# Substitutions in a minibinder against a RidA family protein

The target was a RidA family protein from Acetobacteraceae. Its site comprised two helical segments and nearby loops, with a mixture of hydrophobic, polar and charged side chains.

Target sequence: MMPRALCPSGLSVPVGPYSHAVLAGGLIHVSGLLSLDGDGRLVGAGDAVAQARHIFGLLERILAGSGSDLRHVVKLTFFLTDLRDRFALNQVRSEIFDEWRPASTLVQVAGLIGDGTLMEIEAIATLAESPVS

Starting minibinder, 92 residues: GVEVKEVKPGDDLEEVIAELAEAADLDLSEEQIERLADLAREYLPIEVDPDNEDGVALMLSKSGLYPFEVVGDDPKPIKSKAFQAEVEEVLR

Modelled complex:
Amino acid sequence: MMPRALCPSGLSVPVGPYSHAVLAGGLIHVSGLLSLDGDGRLVGAGDAVAQARHIFGLLERILAGSGSDLRHVVKLTFFLTDLRDRFALNQVRSEIFDEWRPASTLVQVAGLIGDGTLMEIEAIATLAESPVS
Amino acid sequence: GVEVKEVKPGDDLEEVIAELAEAADLDLSEEQIERLADLAREYLPIEVDPDNEDGVALMLSKSGLYPFEVVGDDPKPIKSKAFQAEVEEVLR
């Protein structure tokens, strides 16, 4: 079955040569997300907790528009410019996933796109068995 | 990023929280600092066992005060809905 680009409802079309998410082999591959609002402005300047919360909010919207949800996330990859921000990530992901623990990779990188972005997060999820209305 | 400070038995929690607030560019009142320190004393396992090397680390951001167990390289959040609710009240 051919891979399928997803156009989650409530999100603007990407401005670059990528999809927000791609469905292939029963898995939803979500593009790396940054703490930016709909106008491309930074949300949570200087605040890793606020940036993490915003990014997971974006992920939730993409998954909901793609027939999934945060409970179906199976893999997270975290790209940080400063490893001290792993404290913020662990706080936020414990709030979101509670007892569910997706597979995880966390690494430091030399830089990210966008002034003031502290982290980029990409995810892989399965489809939910029952589509939500 | 964020600043994180380890807290051990006997540390001056008001001083730790004041230092975290300064590092995060937060303008907390002396009353807010004192109340956060009182909450930390009430809810966190800082003085539970002085012979136990289990420590607490605190992270302060614009959105809250967040405690962690200091074990290994992966910080483990100390989860308490009651603590977080009272912290939110102090920070508004």

All structures and binding outcomes described here were computed predictions, and none was measured. Each candidate was made from the current lead, initially the starting design, and compared with it. Substituted residues always belong to the binder.

## F68->R

F68, on binder strand 3, lay against target F87 and Q91. Per the model, F68->R probably impaired recognition severely. No reliable binding pose emerged, plausibly because a flexible, charged side chain was a poor partner for the target's aromatic ring.

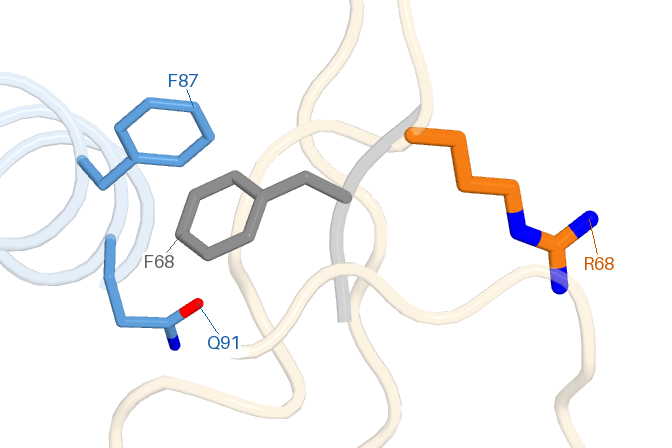
F68->R overlaid on the earlier pose near target F87 and Q91, with the old side chain gray, the new one orange and target residues blue. Only one of the repeated predictions is pictured each time, with dashes for its possible hydrogen bonds; a bond that most other predictions lack is treated as absent in the text.

## F68->L + D73->G + P77->M

Besides F68, this candidate altered loop residue D73, which made a backbone hydrogen bond with target R86, and P77 on strand 4, which rested on target N90, Q91 and S94. With these substitutions, predicted binding appeared greatly diminished. The binder could not be placed with confidence, and no single change could be blamed.

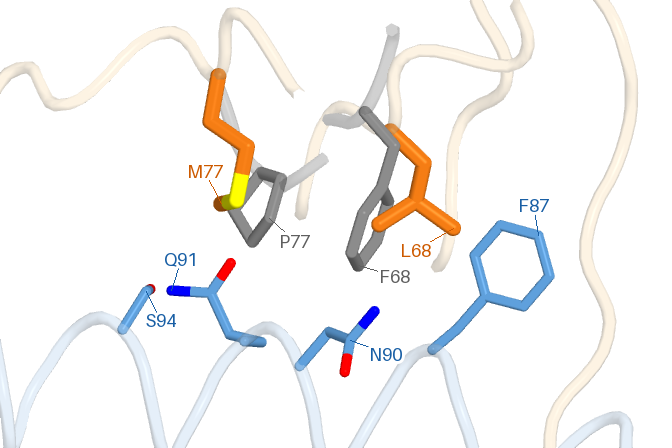
P77->M and F68->L overlaid on the earlier pose, with target F87, N90, Q91 and S94.

## L26->I

L26 sat in a binder loop and had no steady contact with the target. The short version for L26->I: likely better predicted binding, and a new lead. Isoleucine made no steady contact either, and binder P77 lost its packing against target Q91, so the contacts did not explain the gain.

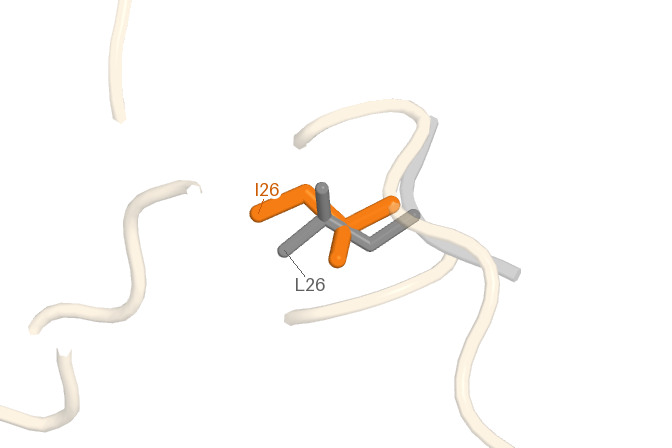
L26->I, with no target residue near enough to draw.

## P67->A

P67 lay between two interface residues on strand 3 without engaging the target itself. The P67->A substitution was roughly neutral for predicted affinity and was not kept. Alanine also stayed out of the interface, suggesting that the proline ring was dispensable.

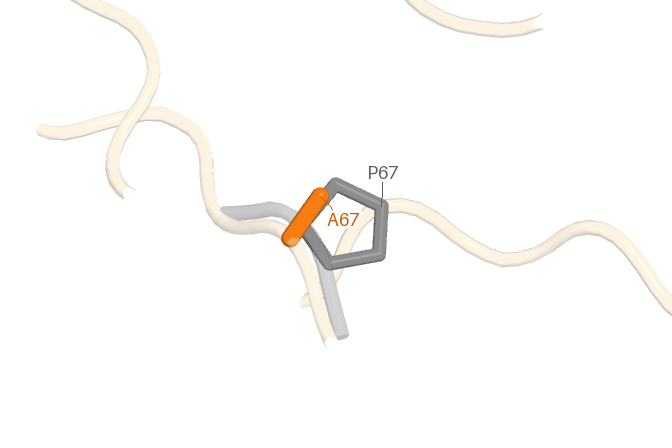
P67->A, with no target residue within drawing range.

## V4->W

V4, in the binder's N-terminal loop, touched target F87. The modelled affinity of the V4->W variant, set against the current lead, came out far behind. Tryptophan reached target R84 as well as F87, but binder M59 lost contact with target V49. The bulky indole may have disturbed the surrounding fit.

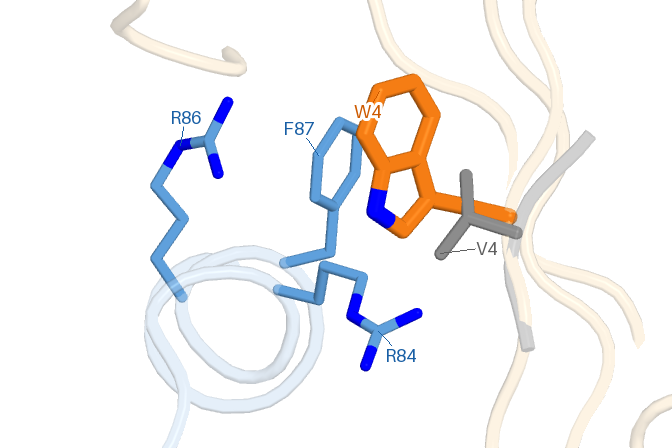
V4->W beside target R84, R86 and F87.

## E3->L + F68->L + D74->S

Loop residue E3 formed a salt bridge with target R84, F68 met target F87 and Q91, and D74 on strand 4 grazed target N90. Per the model, the combination probably impaired recognition. None of the new residues held a steady contact, and although binder G1, V2 and S63 gained interactions, binder D73 lost its hydrogen bond to target R86. Leucine may have been too short to replace the ring at 68, but its effect was not isolated.

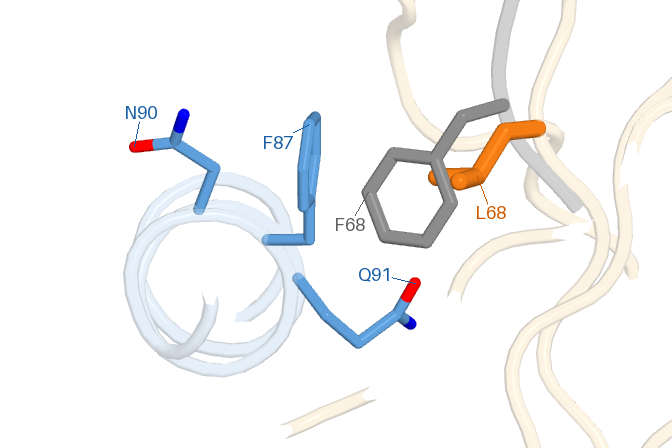
F68->L beside target F87, N90 and Q91.

## Y66->F

Y66, on strand 3, packed against target V49 and Q91 and hydrogen-bonded to target R53. In the presence of Y66->F, predicted binding appeared sharply diminished, and no dependable pose remained. Since only the hydroxyl had been removed, a polar tip seemed important in this partly charged region.

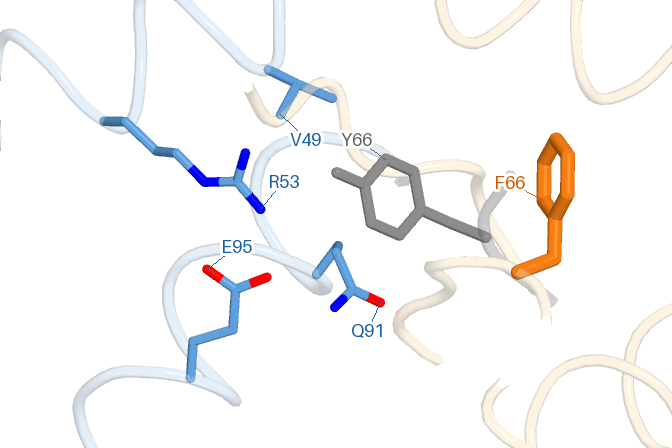
Y66->F overlaid on the earlier pose, with target V49, R53, Q91 and E95.

## Y66->R

The same tyrosine, spanning target V49, R53 and Q91, was next exchanged for arginine. In short, the prediction for Y66->R was likely worse binding. Arginine still touched target Q91 and formed a salt bridge with E95, but it gave up V49 and brought positive charge close to R53. Its polar end may explain why it cost less than phenylalanine, and repulsion why it fell short of tyrosine.

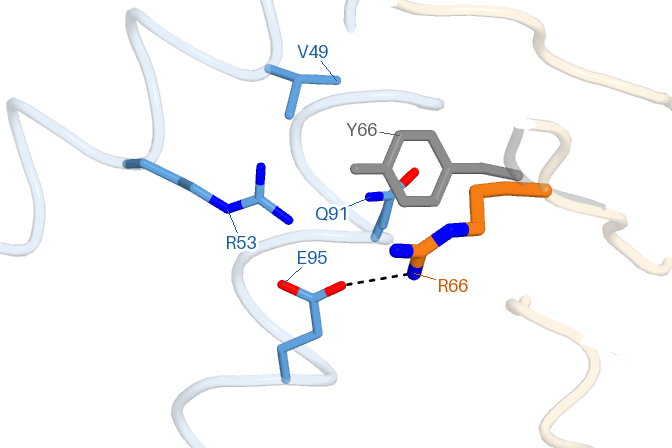
Y66->R among target V49, R53, Q91 and E95.

## V2->A + Y66->D + P75->G

Loop residue V2 lightly brushed target A48, D85 and A88, while Y66 bonded to target R53. P75, on strand 4, lay against target R86 and F87 and made a backbone hydrogen bond with N90. Together, the substitutions greatly reduced predicted affinity, leaving no trustworthy pose. All three shortened side chains, so lost packing was a plausible cause, though their shares could not be separated.

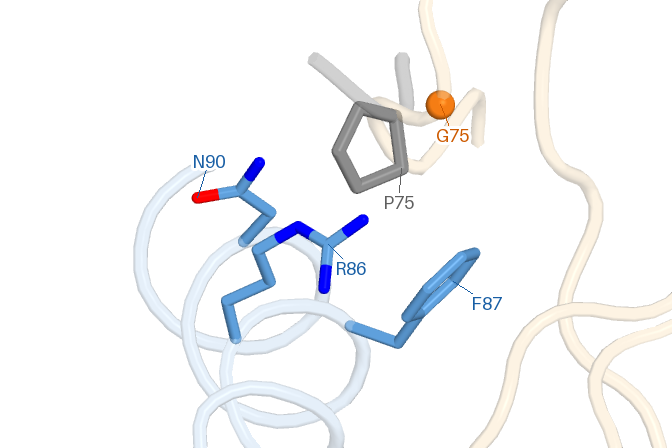
P75->G overlaid on the earlier pose, with target R86, F87 and N90.

## F68->Y

This substitution added a hydroxyl to the binder ring that contacted target F87 and Q91. The computed affinity of the F68->Y variant came out far behind that of the current lead. No convincing pose was found. Considered alongside the arginine result, this suggested a snug, nonpolar environment with little room for a longer, polar side chain.

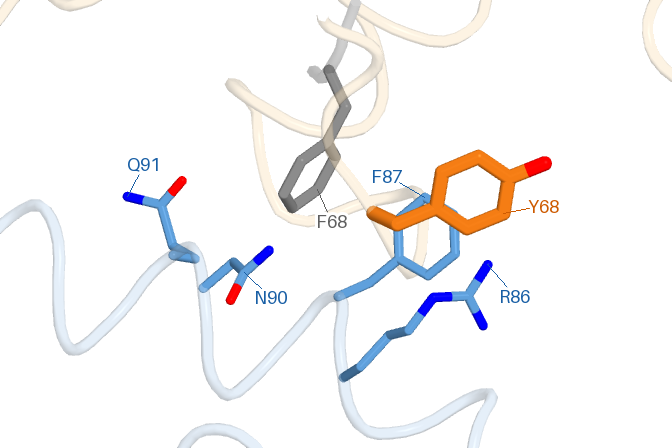
F68->Y overlaid on the earlier pose, with target R86, F87, N90 and Q91.

## V87->T

Binder V87, in helix 3, had no stable partner on the target. Per the model, V87->T probably enhanced recognition, and it joined L26->I in the lead. Threonine made no steady contact itself. Elsewhere, binder V2 met target R84 and binder K62 and S63 engaged target D47, while binder S63 and Y66 lost hydrogen bonds to target R53. The benefit was presumably indirect, perhaps a small shift in how the binder sat.

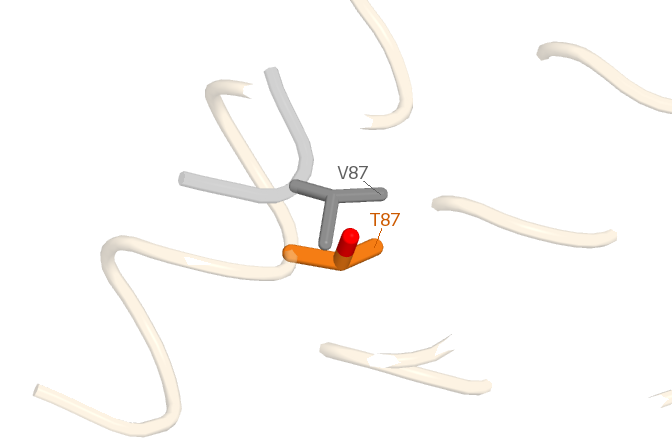
V87->T, with no target residue close enough to show.

## A57->V + P67->A + E69->R

A57 on strand 2, and P67 and E69 on strand 3, all lacked steady target contacts. With these substitutions, modelled binding appeared enhanced, and all three were carried forward. V57 now reached target F87, as did binder V70, and binder F68 picked up packing against target Q91, while A67 and R69 remained unengaged. Fuller enclosure of target F87 was a plausible explanation, but valine was never tested alone.

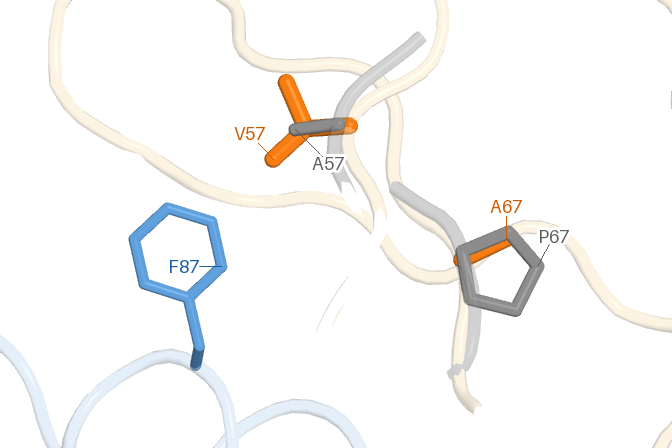
A57->V and P67->A, with target F87.

## P75->H

P75 rested on target R86 and F87, with a backbone hydrogen bond to N90. The short version for P75->H: likely worse predicted binding. Histidine retained only the F87 contact. Binder V57 and V70 also parted from that ring, and binder D73 lost its bond to target R86. The compact, rigid proline had probably helped to hold this region in place.

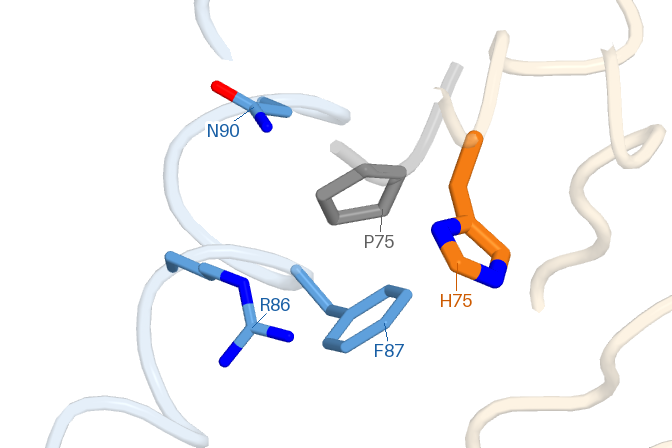
P75->H beside target R86, F87 and N90.

## K62->F

K62, in a binder loop, made only glancing contact with target A45 and D47. The K62->F substitution was about neutral for computed affinity, and the lead stood. Phenylalanine settled against target G46 and D47, which probably offered too little hydrophobic surface to reward a ring.

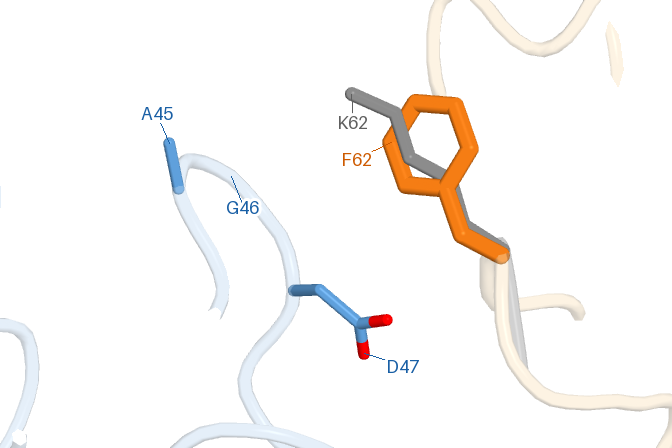
K62->F beside target A45, G46 and D47.

## V2->W

In the current lead, V2 packed against target R84 and D85 and made a backbone hydrogen bond with D85. The predicted affinity of the V2->W variant came out far behind. Tryptophan touched the same residues and also hydrogen-bonded to D85, while binder P77 lost contact with target Q91. These modest changes did not explain so large a drop.

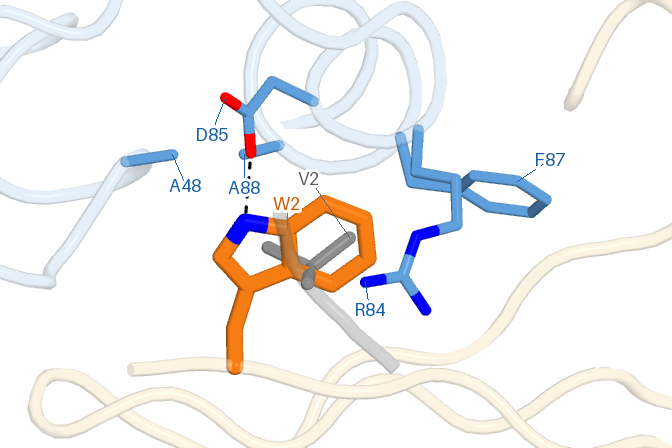
V2->W among target A48, R84, D85, F87 and A88.

## F68->Y + V70->L + P77->L

F68 and V70, on strand 3, both contacted target F87, while P77 covered target N90, Q91 and S94. Per the model, enlarging all three probably impaired recognition severely. The complex had no reliable pose. F68->Y had been very damaging alone in an earlier lead and may have sufficed here, so the leucines could not be judged.

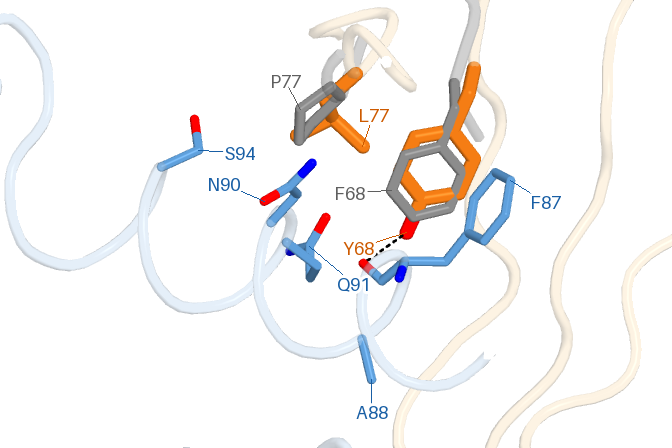
F68->Y and P77->L overlaid on the earlier pose, with target F87, A88, N90, Q91 and S94.

## E3->I

E3, near the binder's N-terminus, paired its negative charge with target R84. In the presence of E3->I, predicted binding appeared essentially unaffected, and the substitution was not adopted. Isoleucine only skimmed R84, while binder G1 gained a backbone hydrogen bond with target D82. Either the salt bridge contributed little, as is common for ion pairs exposed to water, or the new bond compensated.

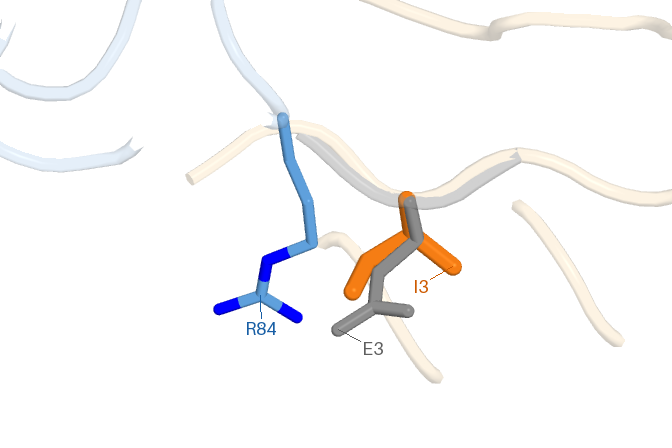
E3->I beside target R84.

## The resulting design

The best design carried L26->I + A57->V + P67->A + E69->R + V87->T. Its predicted binding was far better than that of the starting design, and its interface was modelled with confidence.

Final sequence: GVEVKEVKPGDDLEEVIAELAEAADIDLSEEQIERLADLAREYLPIEVDPDNEDGVVLMLSKSGLYAFRVVGDDPKPIKSKAFQAETEEVLR

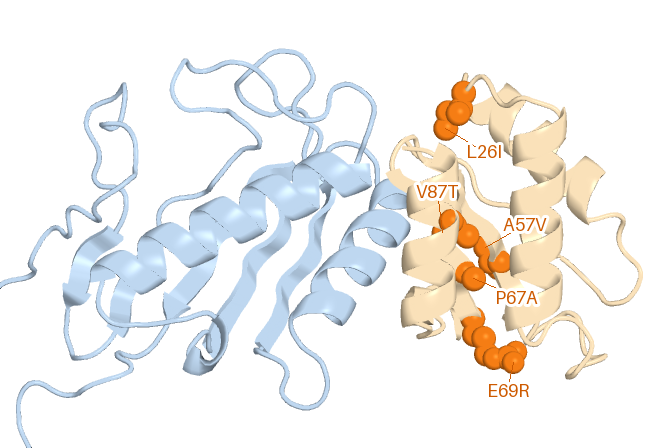
The whole final complex, with the target pale blue, the binder pale orange and side chains that differ from the start as orange spheres.

## What the target favored

The predictions favored a close-fitting hydrophobic surround for target F87, supplied by binder V4, V57, M59, F68, V70 and P75. Position 68 did best with phenylalanine, with even tyrosine poorly tolerated, and position 75 with proline. Position 66 favored tyrosine, which combined packing against target V49 and Q91 with a hydrogen bond to R53, present again in the final model.

Polar contacts bordered this core, including binder S63 with target D47, binder D74 with target N90, and salt bridges from binder K79 and E88 to target D98 and R53, respectively. These were not tested individually. Binder positions 3 and 62 tolerated hydrophobic replacements, and gains at 26 and 87 suggested that residues outside the interface deserved attention too.

The predictions argued against tryptophan in place of the small valines at binder positions 2 and 4, polar or charged groups at 68, histidine at 75, and either removing the hydroxyl at 66 or placing a positive charge there beside target R53.